Side-chain changes in a minibinder against an SRPBCC domain protein

The starting design was a 63-residue minibinder with three helices, directed at an SRPBCC domain-containing protein from Chloroflexota. All structures and effects described here came from calculation, and none from experiment.

Target sequence: MPENPVGKTKSQGWEVGVSRTLPIPENKAWQMILSALALPPEDGPESIDYRPGTSFETDDGTQGEIRSYEPGRLIRMKWQPKGSNTNTTLQIRITPAKTGTRISVHHEWLADSQHREAMRAQWARILEDLKDSIT

Starting binder sequence: DDEIIENGNAMGIEAIIVDKKDGKFSKEDVERIKEKYSKENEKILKEFLTKKQFKLLMKVLKQ

Backbone model:
């Protein structure tokens, strides 16, 4: 079996990154993307422990593990949705932009090129839905 | 004007650096960082990375 099919790296598997700028403050962008990931609000009673190495489960059954965290700006975690046999790595970055706030999503260790394209489309749709929800 | 933008190169570099807490990169990691890096994404990388991590990135790029 080939170790490195076209479009796959030896050390990260299949990966994709997308971003979108929304005309909202950083704190709102952060709250909205956490909600889209089915993660509880950081300042609520159900907040997860963001220390690296901490395991958690989302309300919709995704199993995760914190790898890196910077409040309101970065979360990097293992990410295995319920029913999936692929434990992926997901990273969200918030940065300032000229017209608002950039939300950046990077998804690694995807199973194959079809999974990569499905995740690219899913994250793009999620970011578009967030934009639409502002109006 | 406000469209989806693919920025996986900068995020991919940050991911490699964040995962390697001891700063030890394989030859493949170094080559992936060099392939992803551009002058255009350096500003974004300064915002993503700590000063120590950015200095490490610059050292890797000189190899």
């Amino acid at each position: 079996m080939p170790e490195n099919p076209v479009g796959k790296t030896k050390s990260q598997g299949w990966e994709v990154g997308v971003s979108r700028t929304l005309p909202i403050p950083e704190n709102k962008a952060w709250q909205m993307i956490l909600s889209a990931l089915a993660l509880p609000p950081e300042d609520g009673p159900e907040s997860i422990d963001y220390r690296p190495g901490t395991s958690f489960e989302t309300d919709d059954g995704t199993q995760g593990e914190i790898r890196s965290y910077e409040p309101g700006r970065l979360i990097r975690m293992k990410w295995q949705p319920k029913g999936s046999n692929t434990n992926t790595t997901l990273q969200i970055r918030i940065t300032p932009a000229k017209t608002g706030t950039r939300i950046s999503v990077h998804h690694e260790w995807l199973a194959d090129s079809q999974h990569r394209e499905a995740m690219r489309a899913q994250w793009a749709r999620i970011l578009e839905d967030l934009k639409d929800s502002i109006t | 004007d406000d469209e989806i933008i693919e920025n996986g190169n900068a995020m991919g570099i940050e991911a490699i650096i964040v995962d390697k807490k001891d700063g030890k990169f394989s030859k493949e990691d170094v080559e992936r960082i060099k392939e992803k890096y551009s002058k255009e994404n350096e500003k974004i990388l300064k915002e993503f990375l700590t000063k120590k991590q950015f200095k490490l990135l610059m050292k890797v790029l000189k190899q």

The binder's N-terminal loop ran along a target strand, with backbone hydrogen bonds from D2 to target R20 and from I5 to target S19. Between them, I4 rested against target V18, R20, A124 and L127. On helix 1, M11 lay on target S104, V105 and H106, E14 met target Q91 and R93, and D19 paired with target R67 and R76. K36 in helix 2 formed a salt bridge with target E15, and F48 in helix 3 leaned on target R93 and T95.

Each candidate was compared with the parent sequence, meaning the best design up to that point. Residues belong to the binder unless marked as the target's.

1. E6F weakened predicted binding. The loop glutamate had only grazed target G17, V18 and R120, and with phenylalanine the binder could not be placed reliably. An aromatic ring may be a poor substitute for an acid beside an arginine.

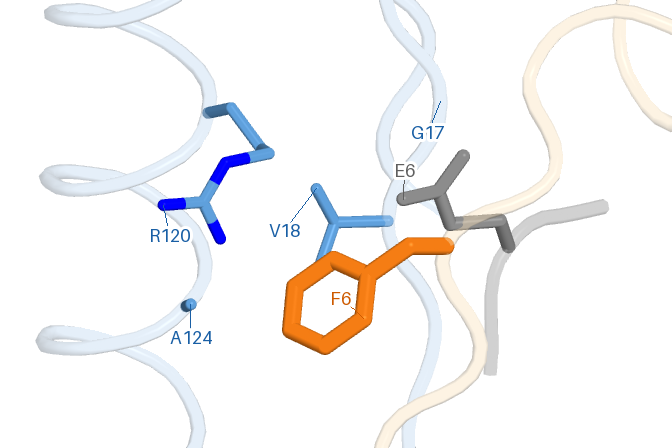
E6F near target G17, V18, R120 and A124, with the old side chain gray, the new one orange and target residues blue. Dashes in these pictures mark polar contacts in a single prediction; some don't hold up in repeat predictions, and the text doesn't count them.

2. E6D/E14R was disfavored by the calculation. E14 had made a hydrogen bond to target Q91 and a salt bridge to target R93, while the variant had no dependable pose. Arginine would face a like charge there, although the shorter acid at position 6 could also have contributed.

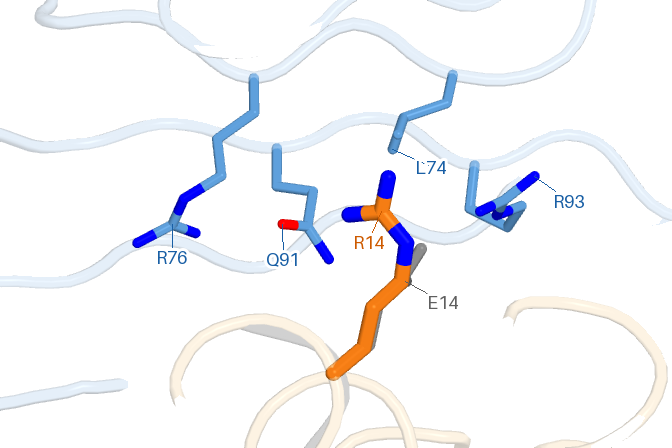
E14R, laid onto the parent's pose, with target L74, R76, Q91 and R93.

3. V18A was predicted to be harmless but offered no gain, so the parent stayed. Valine in helix 1 had brushed target S68 and R76, and alanine brushed target R93. Elsewhere, E6 gained a salt bridge to target R120 and D19 lost one to target R76. The valine apparently contributed little.

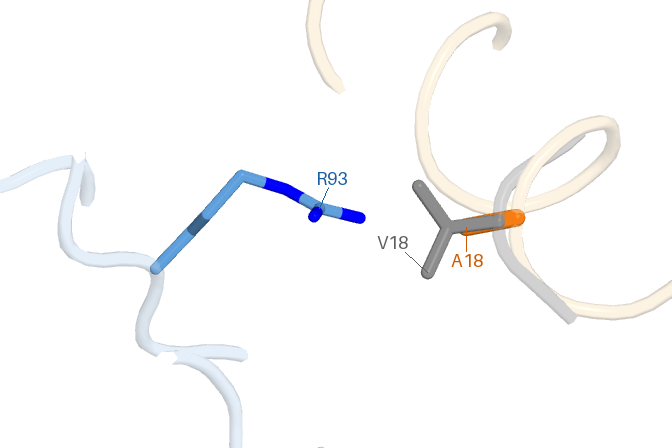
V18A beside target R93, with the old binder laid onto the new pose.

4. With M11H/E47A, the modelled interaction got weaker. M11 had covered target S104, V105 and H106, whereas E47 in helix 3 had scarcely reached target T95 and P96. The new binding geometry was uncertain. A rigid, polar histidine might fit that strand less well than flexible methionine, but the two substitutions were not separated.

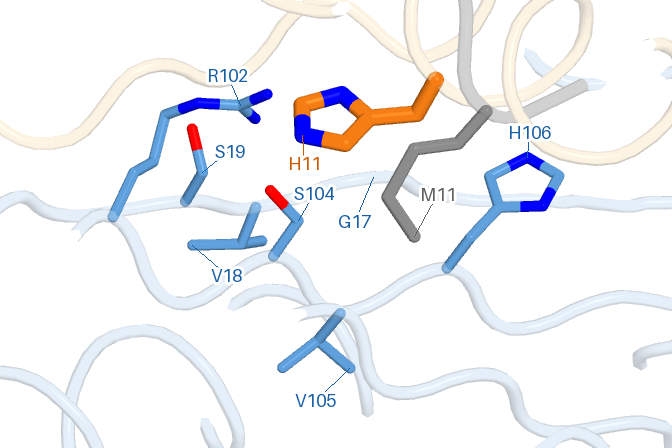
M11H among target G17, V18, S19, R102, S104, V105 and H106.

5. D19I/K21R was predicted to be harmful. Isoleucine removed the charge that had paired with target R67 and R76, while K21, in the following loop, had been only at the edge of target P52. No reliable pose emerged, so the missing salt bridges were a plausible cause rather than a demonstrated one.

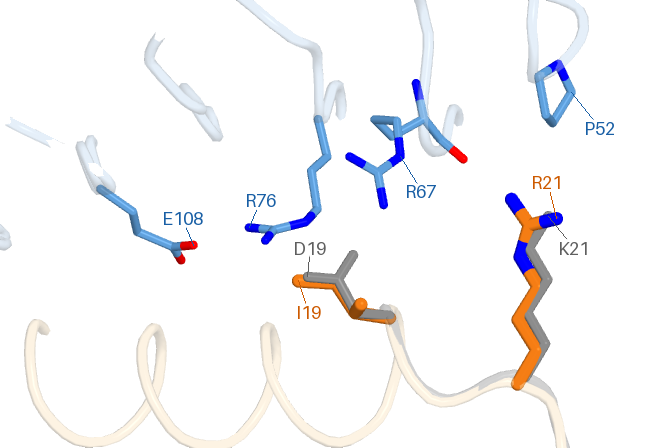
D19I/K21R, laid onto the parent's pose, with target P52, R67, R76 and E108.

6. Predicted binding was stronger with D2G, which became the parent sequence. Aspartate had rested on target T21. Glycine kept the backbone hydrogen bond to target R20 and added a main-chain bond with target T21, perhaps because its flexibility let the loop settle against the strand. E6 also gained contact with target R120, and F48 with target S104.

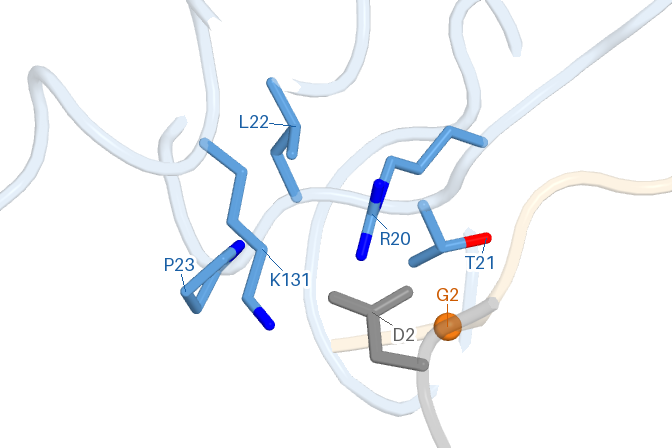
D2G with target R20, T21, L22, P23 and K131.

7. D1E/V18P made the modelled interaction much weaker. In the parent, D1 had touched target P23 and paired with target K131, and V18 had rested on target L74. The variant's placement was unresolved. Glutamate preserved the terminal charge, whereas proline removes a backbone hydrogen-bond donor, so distortion of helix 1 was the likelier explanation.

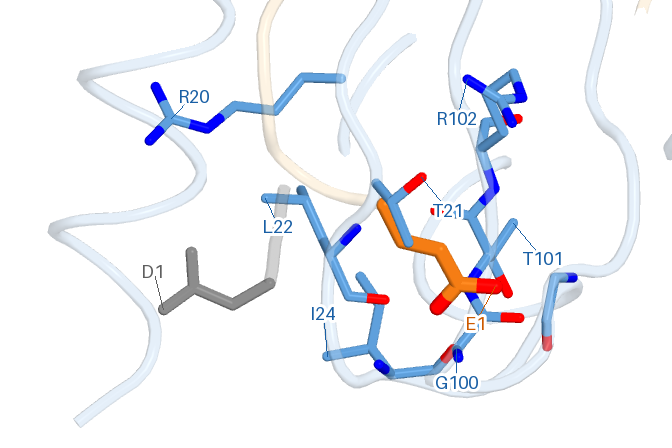
D1E, laid onto the parent's pose, with target R20, T21, L22, I24, A97, G100, T101 and R102.

8. I4L/I5V left predicted binding about the same and was not retained. Leucine still lay against target V18 and A124, though no longer against target R20 and L127. Valine preserved the main-chain bond with target S19, which needs no particular side chain. This stretch seemed to tolerate modest exchanges among aliphatic residues.

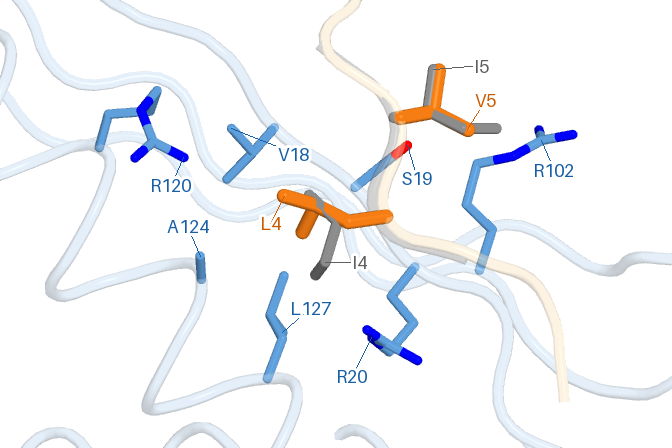
I4L/I5V with target V18, S19, R20, R102, R120, A124 and L127.

9. The calculation strongly disfavored M11E. Methionine had packed across target S104, V105 and H106, and glutamate left the complex without a trustworthy pose. As a lone substitution, it showed that position 11 mattered. Burying a carboxylate against this surface probably cost hydration without supplying a suitable partner.

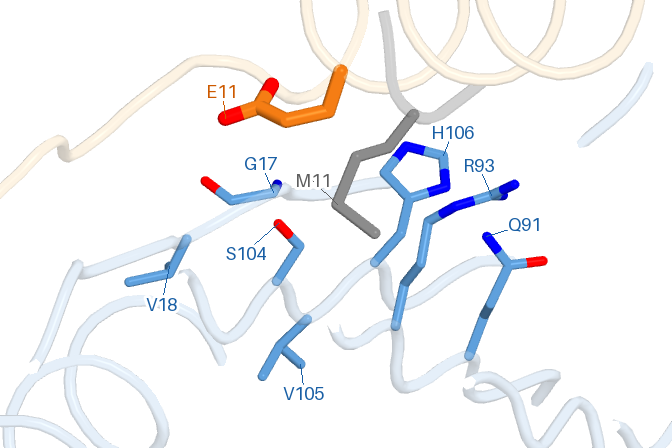
M11E with target G17, V18, Q91, R93, S104, V105 and H106.

10. K36R/F48L gave weaker predicted binding. Arginine kept the salt bridge to target E15 and traded a hydrogen bond with target Q12 for contact with target T9. Leucine made no consistent contact where phenylalanine had covered target R93, T95 and S104. The lost ring looked more consequential, though neither substitution was tested alone.

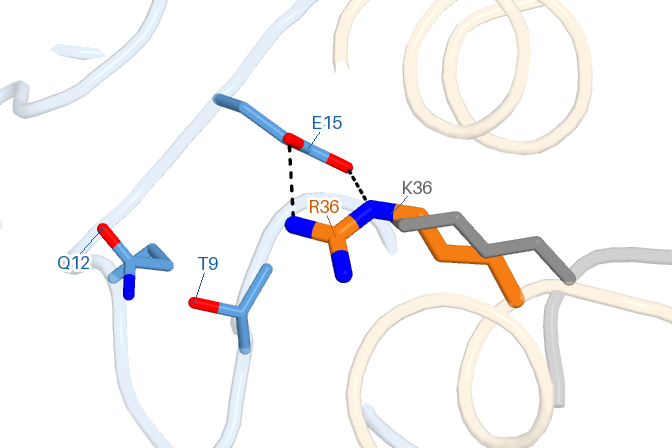
K36R beside target T9, Q12 and E15.

11. For I16V/K21R, the modelled interaction was weaker. Both side chains at position 16 in helix 1 only skimmed target Q12, and position 21 moved from the fringe of target R67 and S68 to that of target P52. These faint contacts did not explain the result.

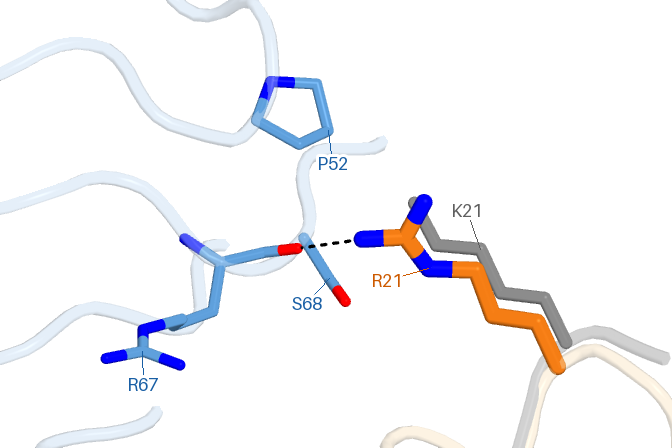
K21R with target P52, R67 and S68.

12. K21W/E47I was predicted to be very harmful. K21 had been peripheral, but in this parent E47 formed a salt bridge with target R102, which isoleucine could not make. With no credible pose for the variant, losing that pair could not be distinguished from adding a bulky tryptophan to the loop.

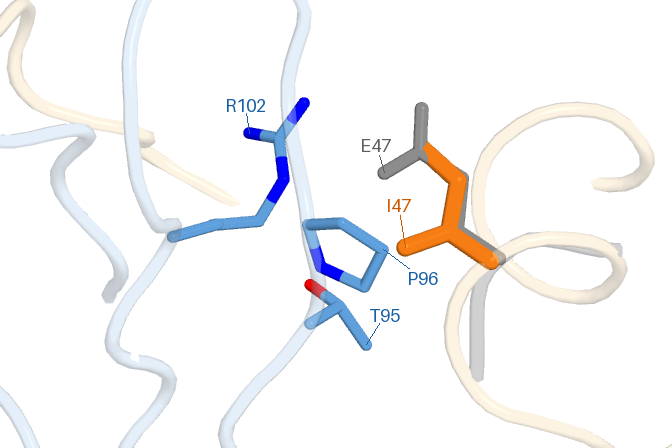
E47I, laid onto the parent's pose, with target T95, P96 and R102.

13. A15N/V18D made predicted binding much stronger, and both substitutions were carried forward. Alanine had made only glancing contacts from helix 1, whereas asparagine hydrogen-bonded to target Q91, R93 and H106. Aspartate replaced valine's contact with target L74 by salt bridges to target R73 and R93, despite lying near the like charge of target E70. E14 lost its bond to target Q91, and M11 spread onto target G17 and V18. Polar groups appeared to suit this arginine-rich patch, although the gain belonged to the pair.

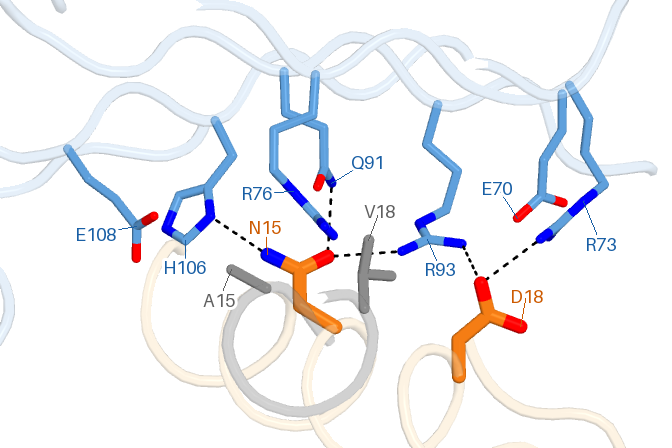
A15N/V18D with target E70, R73, R76, Q91, R93, H106 and E108.

14. E3K/G8A was favored by the calculation and became the new parent sequence. Position 3 remained barely in contact with target S19 and R20. In helix 1, G8 had made a backbone hydrogen bond to target H106, while alanine packed against target E15 and V16. E6 gained a salt bridge to target R120, and G2 lost its main-chain bond with target T21. The added methyl group may have filled a small space or steadied the helix, but a contribution from lysine could not be excluded.

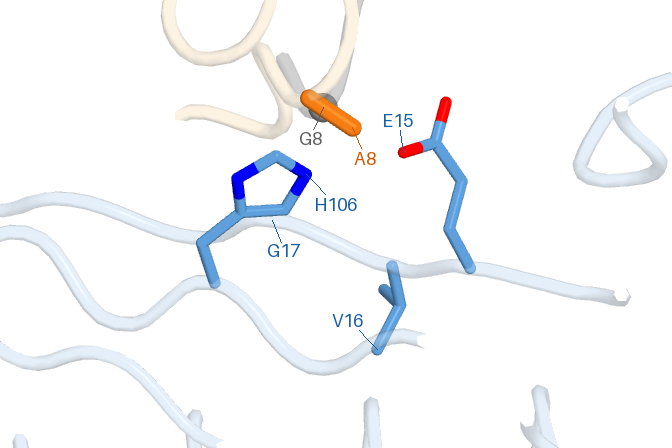
G8A with target E15, V16, G17 and H106.

15. Predicted binding became weaker with F48Q. By now phenylalanine packed on target R102 and made a backbone hydrogen bond to it, and glutamine kept both contacts. Elsewhere, M11 lost contact with target S19 and E14 stopped packing on target R93. A broad aromatic face may support the arginine better than an amide does.

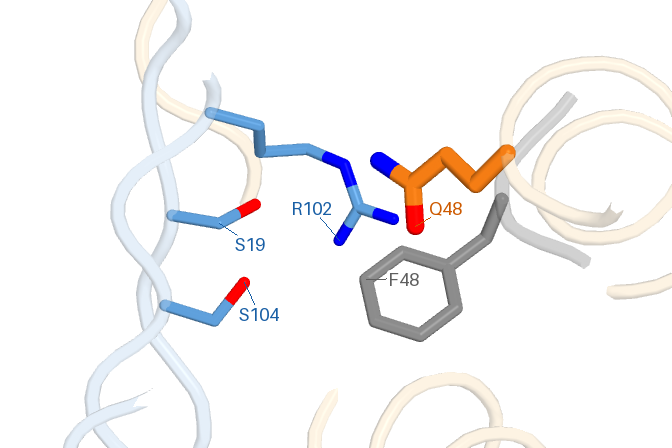
F48Q beside target S19, R102 and S104.

16. With M11E/E14F, the modelled interaction got far weaker. Methionine had spanned target G17, V18, S19, S104, V105 and H106, but glutamate reached only target H106. Phenylalanine lay against target R93 without the former salt bridge, and F48 lost its backbone bond to target R102. The shrunken packing agreed with candidate 9, though both substitutions may have cost something.

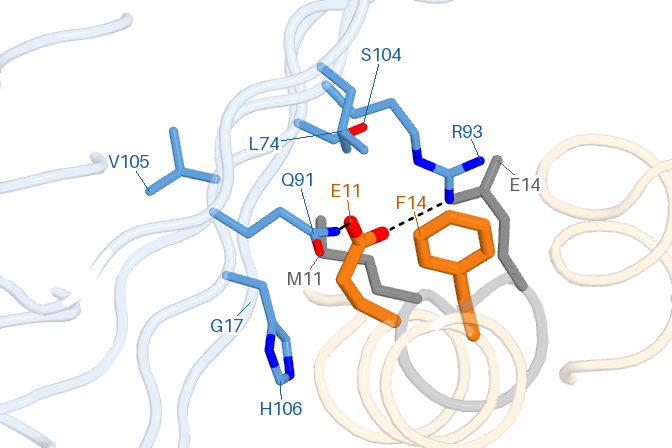
M11E/E14F with target G17, L74, Q91, R93, S104, V105 and H106.

17. E6D was predicted to be harmful. Glutamate had formed salt bridges with target R116 and R120, while aspartate touched target V18 and R120 and made neither bridge. The charge was unchanged, so the likely problem was reach: one methylene fewer left the carboxylate short of its partners.

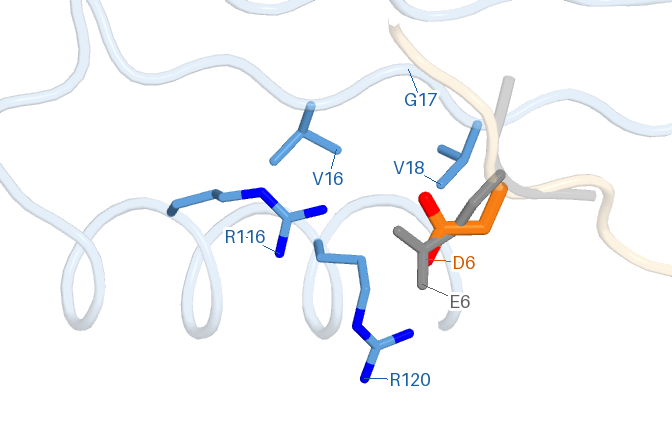
E6D with target V16, G17, V18, R116 and R120.

18. I5V/E14F was heavily disfavored by the calculation. Valine again kept the main-chain bond with target S19. Phenylalanine packed on target R93 and T95 but gave up the salt bridge, and F48 again lost its bond to target R102. Since I5V had been tolerated in candidate 8, in a different background, suspicion fell mainly on E14F.

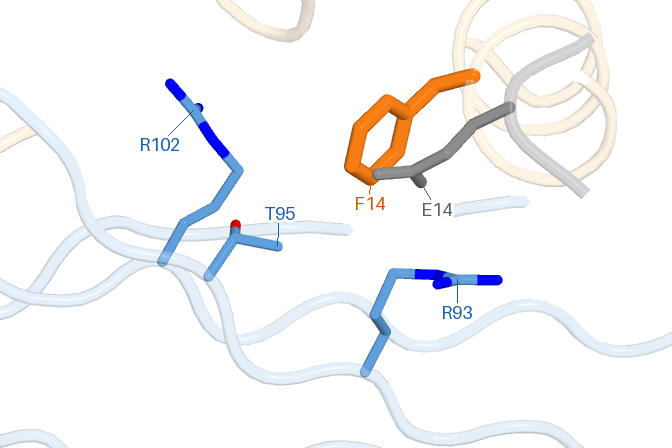
E14F with target R93, T95 and R102.

19. F48N produced much weaker predicted binding. Asparagine still touched target R102, but the backbone hydrogen bond disappeared, as did the packing of E14 on target R93. Together with the milder loss for glutamine, this suggested that position 48 needed size as well as a nonpolar surface.

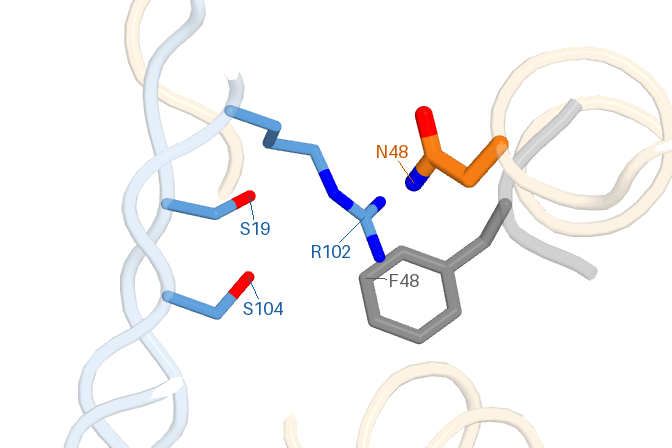
F48N beside target S19, R102 and S104.

The best design overall was candidate 14, carrying D2G/E3K/G8A/A15N/V18D. Its modelled interface was confident, and its predicted binding was much stronger than that of the starting design.

Final binder sequence: DGKIIENANAMGIENIIDDKKDGKFSKEDVERIKEKYSKENEKILKEFLTKKQFKLLMKVLKQ

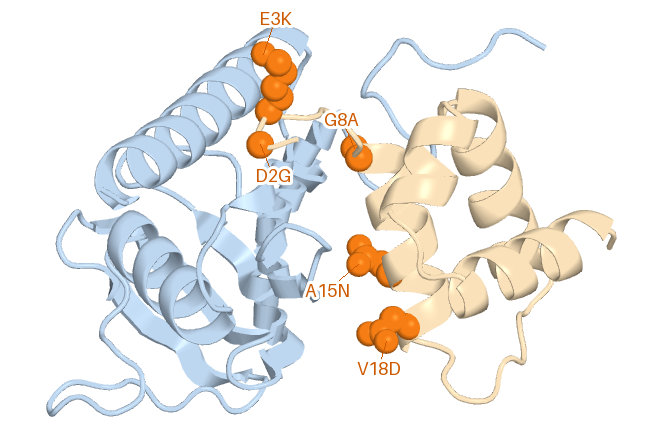
The final complex, with the target pale blue, the binder pale orange and side chains that differ from the start as orange spheres.

The predictions favored an N-terminal loop held by backbone hydrogen bonds from G2, I5 and N7 to target R20, S19 and G17. Around this pairing they favored nonpolar packing: an aliphatic residue at position 4 against target V18 and A124, methionine at 11 across the two strands bearing target V18 and V105, and phenylalanine at 48 against target R102. Alanine at 8, adopted together with lysine at 3, fitted beside target E15 and V16.

The target's arginines were best met by acids, with full-length glutamate at 6 for target R116 and R120, E14 and D18 for target R93, and D19 for target R76. N15 added hydrogen bonds to target Q91, R93 and H106, and K36 supplied a positive partner for target E15. The calculations argued against an acid at 11, a shorter or aromatic residue at 6, and an amide in place of the ring at 48. Less directly, since these changes came in pairs, they also argued against removing the acids at 14, 19 or 47 and against placing proline in helix 1.